# Substitutions in a minibinder against a GyrI-like domain

The target, a GyrI-like domain-containing protein from Bacillaceae: MKHTIVERDAFQVAGIKKEISCDNEDKDIQLLWGEATKSGIADLLVQLNNGQINGLLAIYDNYNETQNTWDYWIATQFHGNVPDELSSFEVPPSRWVVFEVHGLIPEAIENVWKQIDSGWLPSNGYETADIASLEVYKEFYPYHSDSYSEIWVPIR

The starting minibinder, 65 residues long: MKRRFSFFSSALAAALFMLINAIYIRFGVKFDDEFIDSINDMSDEELRKALDELYEKYVKPDEEQ

Structure prediction before any mutation:
Amino acid sequence: MKHTIVERDAFQVAGIKKEISCDNEDKDIQLLWGEATKSGIADLLVQLNNGQINGLLAIYDNYNETQNTWDYWIATQFHGNVPDELSSFEVPPSRWVVFEVHGLIPEAIENVWKQIDSGWLPSNGYETADIASLEVYKEFYPYHSDSYSEIWVPIR
Amino acid sequence: MKRRFSFFSSALAAALFMLINAIYIRFGVKFDDEFIDSINDMSDEELRKALDELYEKYVKPDEEQ
């Protein structure tokens, strides 16, 4: 898989979040994107972005083994006073494997995740850090065969 | 067992919502609430068709100009 290793200091993200069940993940995510679209929050997030990571972020954090749930965010990197309608948190400093994702969404994203899940990190000598993972949507049109996105997996 | 590596990424509907937001930001075209609400009931085939139609209408002409 095409990838790079990057190091980033801690950074703040701002957005909306939802606890999603792994048993109903697609529906929970779909509903949150619909809310962000109708409310204008997705537009707000694009305008707020002022960090090195450009675009909208889908963030998976805080896996709960007991309930089989994640915290899922629709967010952007933003440093400053966070609007009242948004939540925020700080992503700790980390090294990252940045996987290149080329092609149509969701198929391209799913195919890269499947390869990651098949043991790519340990096979390449990496150990995952226990912090958030990111999907980075730098292009606003993730529906073209040439479309580009990224998956950021934190490593120790 | 960790579930962190079993991400099923953005749904096809999420991609359509992203495109709708991009069209609004770039072209000032706002889709009505009835259409946005209908996305929640679309099948995967309907979602892909909608993505293709919006891409062909708004994105492809802009990229080729």

In the starting complex, the binder's first helix lies across the target's Gln30, Trp33 and Thr37 and reaches Ile105 and Pro106. Its second helix meets target Lys38, and its third rests on the target loop carrying Tyr141 and Tyr143. All structures and outcomes here are computed, with nothing measured in a lab.

## Round 1: Ser10Phe and Tyr55Leu

Binder Ser10, in helix 1, has no stable contact, while Tyr55, in helix 3, touches target Tyr143 and hydrogen-bonds to His144. Against the starting design, the double variant is predicted to bind about the same. Phe10 only grazes target Asp26, and Leu55 keeps Tyr143 but loses His144. That hydrogen bond may be dispensable, unless the substitutions offset each other. Neither is kept.

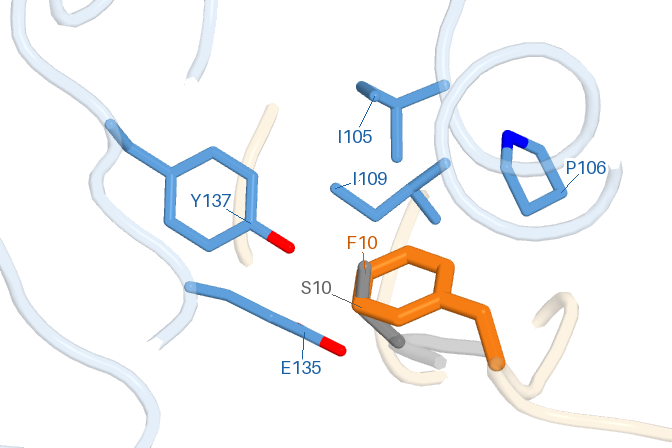
Ser10Phe, with the old side chain gray, the new one orange, and target residues including Ile105, Pro106 and Ile109 blue. Only one of the repeated predictions is pictured each time, with dashes for its possible hydrogen bonds; the text goes by what most predictions agree on, which may be fewer bonds.

## Round 2: Ala13Lys

Binder Ala13, in helix 1, sits against target Gln30. Lysine here seems to hurt predicted binding badly. The variant has no reliable modelled pose, so crowding by the long, charged side chain is only a guess. Alanine stays.

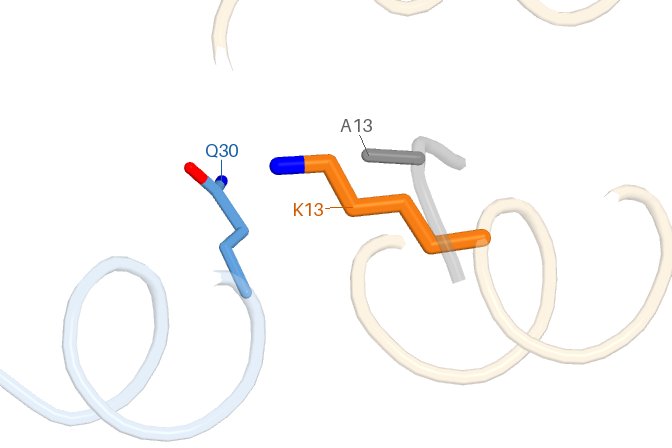
Ala13Lys beside target Gln30.

## Round 3: Ala13Arg

The same alanine facing target Gln30 now becomes arginine. The variant shows reduced predicted binding, though the drop is smaller than with lysine. Again the binder cannot be placed with confidence. Both replacements are long and positive, so size, charge or both could be responsible, and alanine remains.

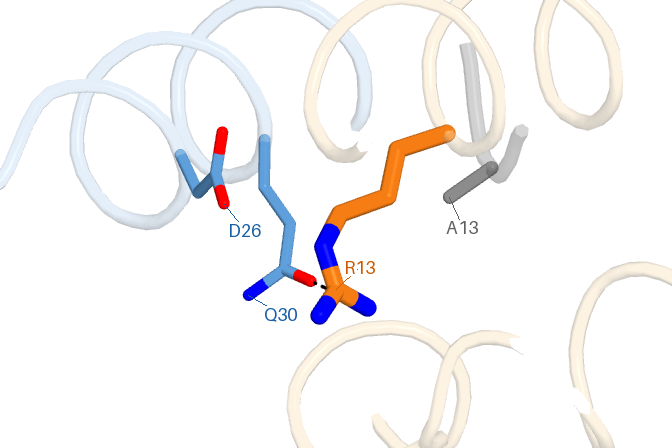
Ala13Arg with target Asp26 and Gln30.

## Round 4: Lys2Phe and Ser10Ala

Neither Lys2, in the binder's opening loop, nor Ser10 touches the target consistently. The computed binding call for this pair is a gain, and both substitutions enter the best design so far. Phe2 brushes target Asp117 and Thr128, while Ala10 settles against Asp26 and Ile29. Alanine favors a helix and offers the isoleucine a nonpolar partner, but this round alone cannot assign the credit.

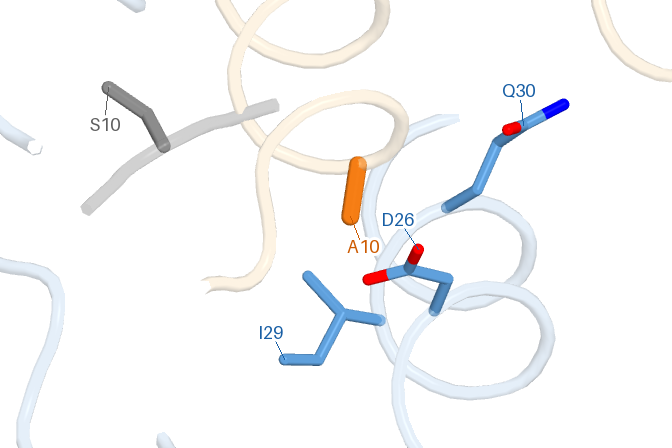
Ser10Ala with target Asp26, Ile29 and Gln30, the old binder superimposed on the new pose.

## Round 5: Phe8Leu and Leu51Pro

Binder Phe8, in helix 1, covers target Pro106 and Glu107, and Leu51, in helix 3, touches target Tyr143. Compared with the best design so far, the variant is predicted to bind more weakly and is dropped. Leu8 hardly reaches Pro106, and Pro51 has no lasting contact. Lost packing at either site could be the cause, as could proline disturbing helix 3.

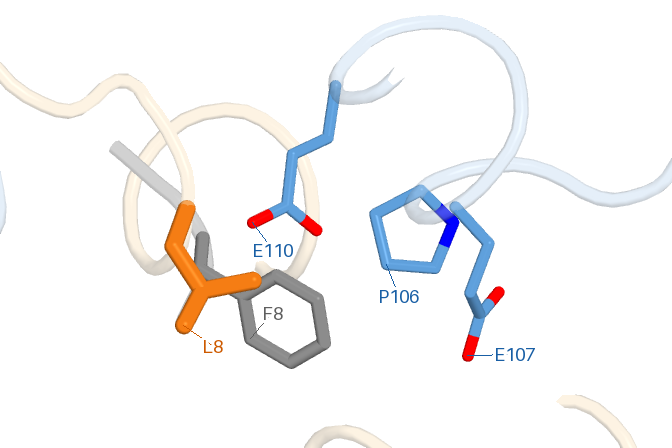
Phe8Leu with target Pro106, Glu107 and Glu110.

## Round 6: Phe17Leu

Binder Phe17, midway along helix 1, lies over target Trp33, Gly34 and Thr37. Leucine appears to hurt modelled binding and is not kept. It touches the same residues, so the contacts alone do not explain the loss. A flat ring may cover the surface over the glycine better than a branched chain does.

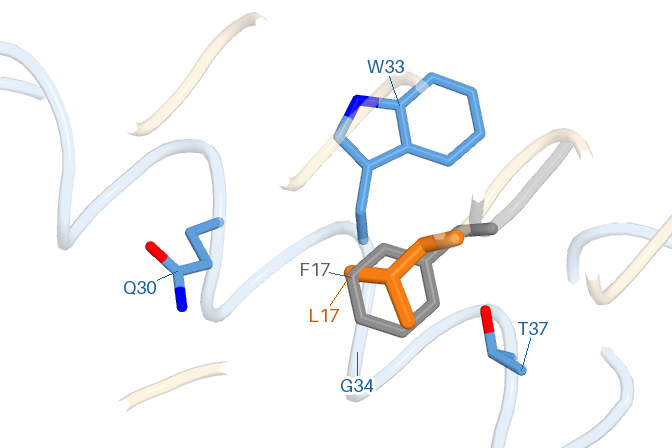
Phe17Leu with target Gln30, Trp33, Gly34 and Thr37.

## Round 7: Ile20Ser

Binder Ile20, in helix 1, makes only glancing contact with target Thr37. The serine variant shows reduced binding in the prediction, so isoleucine stays. Ser20 has no regular target partner. With so little interface lost, the isoleucine may matter mainly for supporting the binder's own fold.

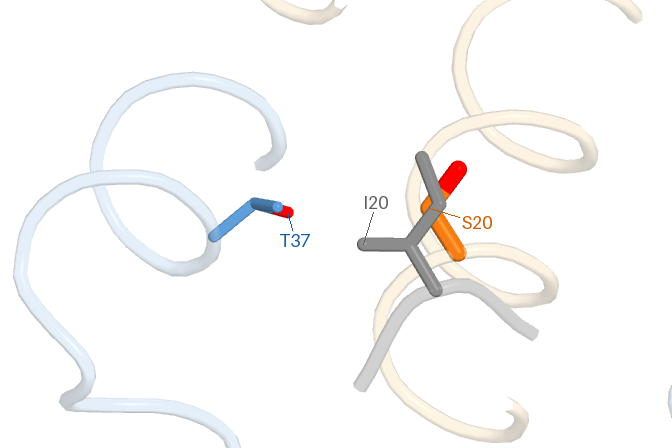
Ile20Ser near target Thr37.

## Round 8: Asn40Leu

Binder Asn40, in helix 2, hydrogen-bonds to target Gln30. The predicted binding call for leucine is no change, and it is not adopted. Leu40 rests against target Gln30 and Leu31, and binder Ser9 gains a backbone hydrogen bond with Gln30. The new contacts may roughly repay the lost polar ones.

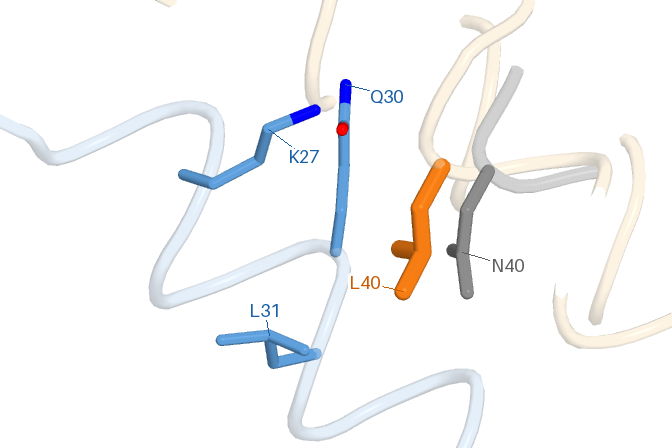
Asn40Leu with target Lys27, Gln30 and Leu31.

## Round 9: Ala15Lys

Binder Ala15, in helix 1, faces target Ile105. Set against the best design so far, the lysine variant is expected to bind far more weakly and is discarded. Lys15 touches target Ile105 and Tyr143, while binder Ile36 loses target Thr37. Fitting a long, charged chain among these largely nonpolar neighbors probably costs both room and hydration.

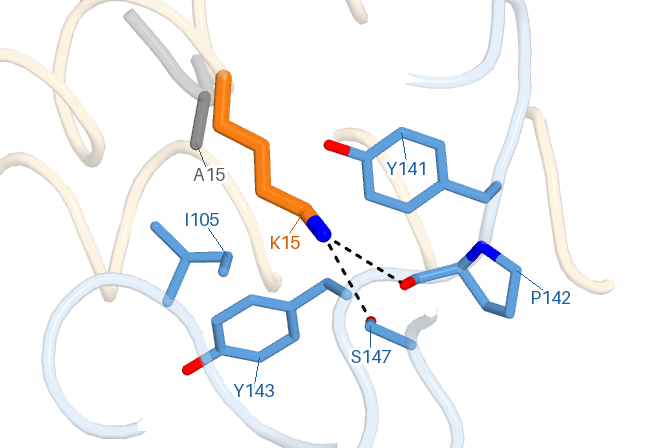
Ala15Lys with target Ile105, Tyr141, Pro142 and Tyr143.

## Round 10: Leu51Phe

Binder Leu51, which leans on target Tyr143, now changes alone. Phenylalanine seems to hurt predicted binding, so leucine stays. Phe51 still meets Tyr143, which even gains backbone hydrogen bonds with binder Ala15 and Leu19. These contacts do not account for the loss, though the larger ring may shift the tyrosine unfavorably.

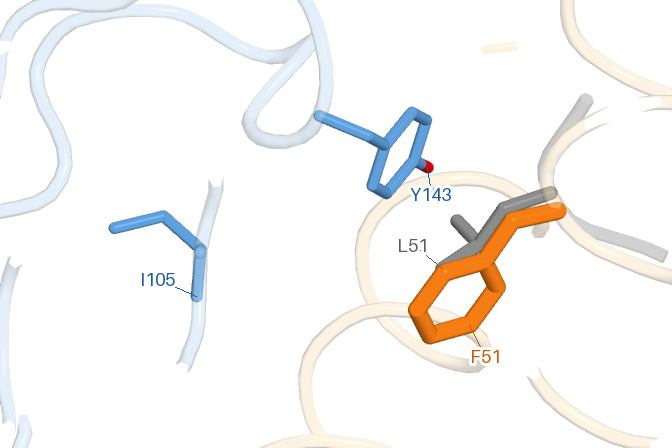
Leu51Phe with target Ile105 and Tyr143.

## Round 11: Phe17Tyr and Met18Tyr

Binder Phe17 covers target Trp33, Gly34 and Thr37, and its neighbor Met18 reaches target Trp33 and Tyr137. The double variant shows reduced computed binding and is set aside. Tyr17 adds target Gln30, while Tyr18 adds Leu56, Phe140 and Pro142 and hydrogen-bonds to the backbone of Glu139. Extra bulk or buried hydroxyls may outweigh the wider contact, but neither substitution can be singled out.

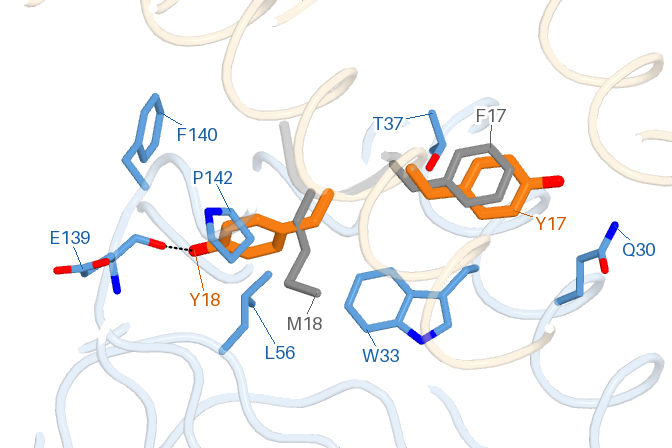
Phe17Tyr and Met18Tyr with target residues including Trp33, Thr37, Leu56 and Glu139.

## Round 12: Phe8Gln and Asp37Tyr

Binder Phe8 lies on target Pro106 and Glu107, and Asp37, in helix 2, forms a salt bridge with target Lys38. The modelled binding call is a loss, and neither substitution is kept. Gln8 merely skims target Asp26 and Glu110. Tyr37 trades the salt bridge for a hydrogen bond, and binder Asp33 loses Lys38. Either site could contribute.

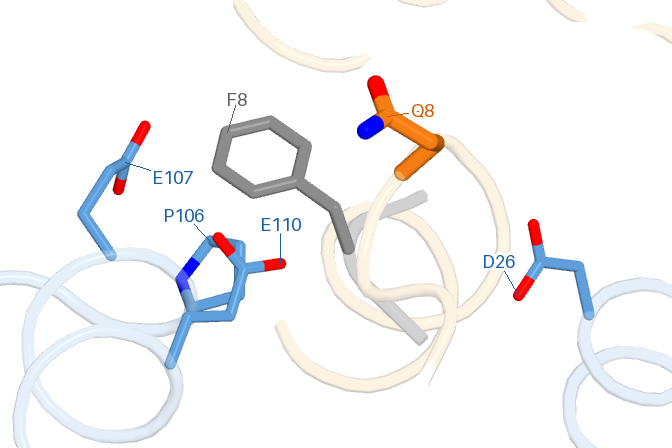
Phe8Gln with target Asp26, Pro106, Glu107 and Glu110.

## Round 13: Phe2Lys

Binder Phe2, in light contact with target Asp117 and Thr128, reverts to lysine. This variant and the best design so far are predicted to bind about equally. Lys2 now lies against target Trp70. Since Ala10 holds the earlier gain without the phenylalanine, Ser10Ala probably drove round 4. Phe2 stays, as reverting brings no advantage.

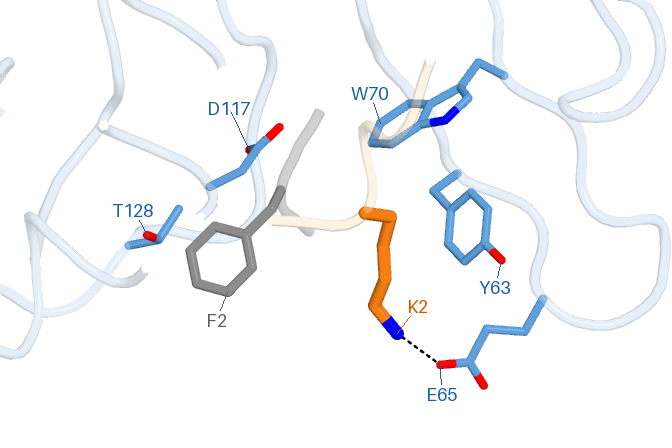
Phe2Lys with target residues including Trp70, Asp117 and Thr128.

## Round 14: Asp37Tyr

Binder Asp37, the salt-bridge partner of target Lys38, now becomes tyrosine on its own. This appears to hurt computed binding, and aspartate stays. Tyr37 finds no stable contact, and binder Asp33 and Ile36 also lose Lys38. The charge pair likely helps hold helix 2 against the target.

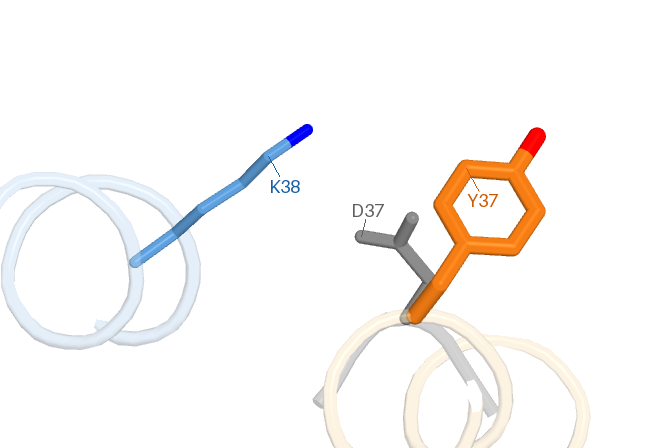
Asp37Tyr with target Lys38.

## Round 15: Arg4Val and Asp37Leu

Arg4, in the binder's opening loop, grazes target Tyr63 and Asp117, while binder Asp37 pairs with target Lys38. The variant shows weaker predicted binding and is dropped. Val4 only brushes Asp117. Leu37 touches Lys38 but cannot pair with its charge, and packing is lost elsewhere in all three binder helices. This fits a need for the salt bridge, although Arg4Val may contribute.

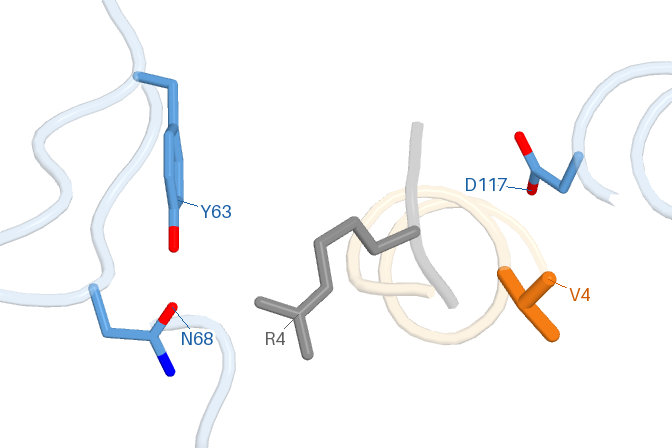
Arg4Val with target Tyr63, Asn68 and Asp117.

## Round 16: Ala11Leu

Binder Ala11, in helix 1, touches target Pro106. The predicted binding call for leucine is a gain, making this the best design so far. Leu11 keeps Pro106 and extends to target Ile109 and Glu110. It probably fills a partly hydrophobic space that alanine leaves open, while still suiting the helix.

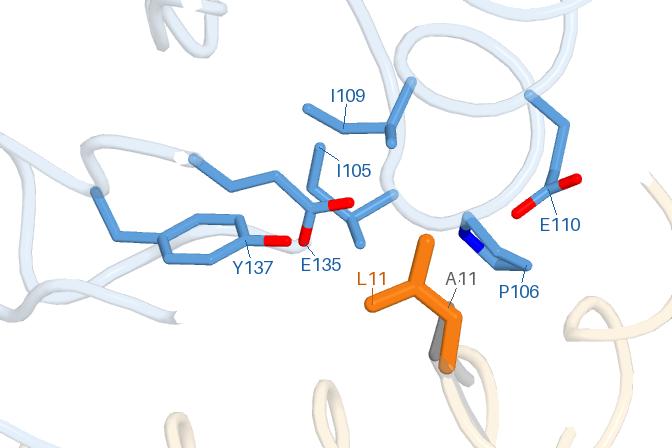
Ala11Leu with target residues including Pro106, Ile109 and Glu110.

## Round 17: Met18Leu

Binder Met18 now sits among target Trp33, Tyr137 and Pro142. Next to the best design so far, the leucine variant is expected to bind about the same. Leu18 keeps those partners, suggesting that either medium-sized hydrophobic side chain suits this aromatic pocket. Methionine is retained.

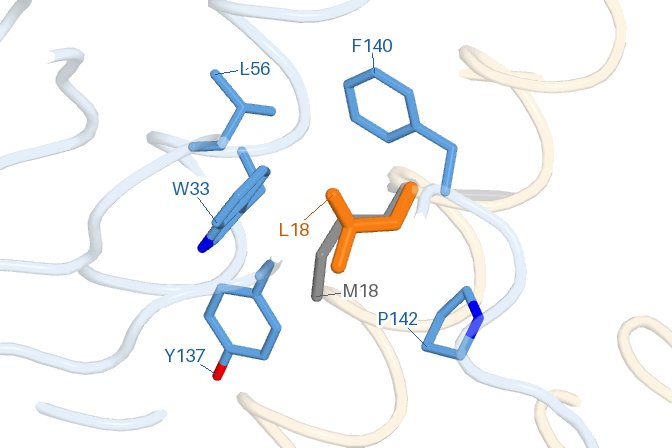
Met18Leu with target residues including Trp33, Tyr137 and Pro142.

## Round 18: Ile25Lys

Binder Ile25, late in helix 1, contacts target Asp43 and Val46. Lysine seems neutral for predicted binding and is not carried forward. Lys25 keeps Val46 and forms a salt bridge with target Glu139, but binder Arg26 loses its hydrogen bond and packing with target Tyr141. The gains and losses may cancel.

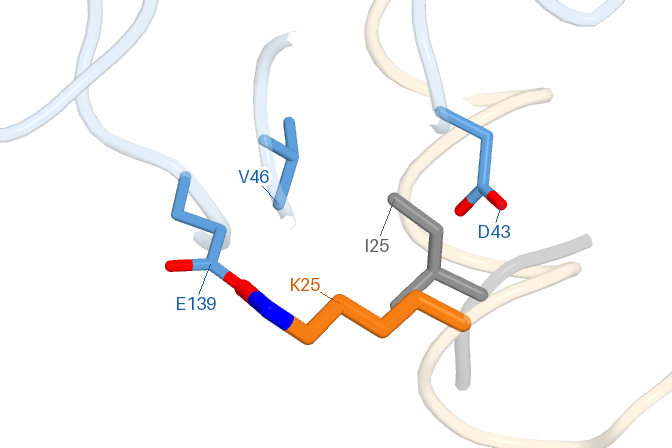
Ile25Lys with target Asp43, Val46 and Glu139.

## Round 19: Asn40Pro

Binder Asn40 hydrogen-bonds to target Gln30 and touches Leu31. The proline variant shows improved predicted binding and is kept. Pro40 gives up the hydrogen bonding and nestles against target Lys27, Gln30 and Leu31. Elsewhere, binder Met18 gains target Leu56, and binder Arg26 moves from target Tyr141 to Phe140. Because leucine here is neutral in round 8, proline's compact ring or rigid backbone is a likelier cause than hydrophobicity alone.

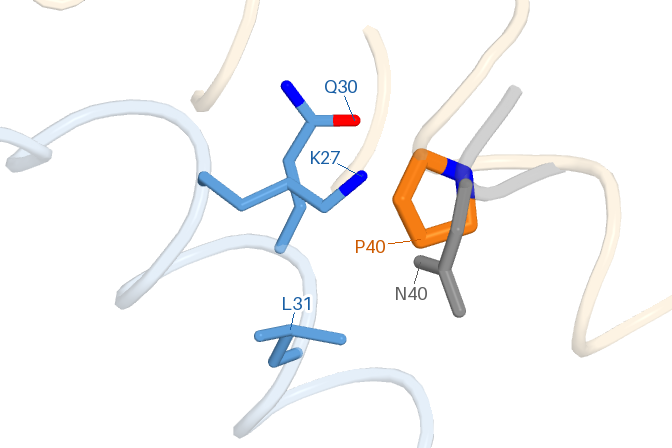
Asn40Pro with target Lys27, Gln30 and Leu31.

## The final design

The overall best design carries Lys2Phe, Ser10Ala, Ala11Leu and Asn40Pro. It is predicted to bind far better than the start, and its interface is modelled with confidence.

Its sequence: MFRRFSFFSALLAAALFMLINAIYIRFGVKFDDEFIDSIPDMSDEELRKALDELYEKYVKPDEEQ

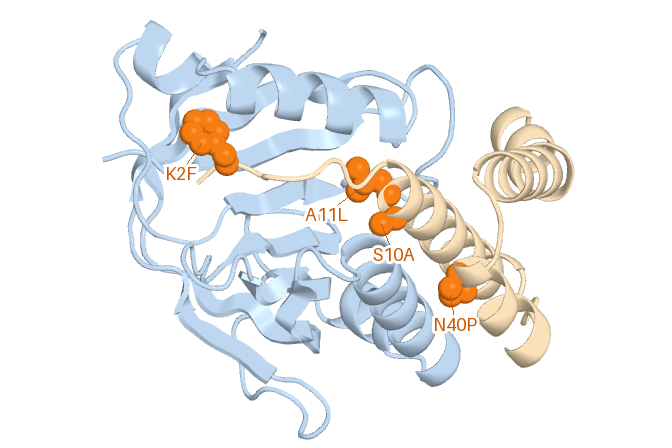
The whole final complex, with the target pale blue, the binder pale orange, and side chains that differ from the start as orange spheres.

## What this target wants from a binder

The predictions favor a largely nonpolar first helix with side chains sized to each spot. Alanine suits binder position 10 against target Ile29, position 13 against Gln30 and position 15 against Ile105. Position 11 has room for leucine, which reaches target Ile109. Around target Trp33, phenylalanine is preferred at binder position 17, and methionine or leucine serves at 18. Binder Ile20 is worth keeping, and probably Phe8, though it is only changed alongside other residues.

On the supporting helices, the predictions favor aspartate at binder position 37 to pair with target Lys38, proline at 40 against target Gln30 and Leu31, and leucine at 51 beside target Tyr143. Binder positions 2 and 25 look more tolerant.

The computed results argue most strongly against long, positive side chains at binder positions 13 and 15. They also discourage removing the charge at 37, swapping the ring at 17 for leucine, and placing serine at 20 or phenylalanine at 51. Extra contact is not enough in itself: paired tyrosines at 17 and 18 touch more of the target yet are predicted to bind more weakly.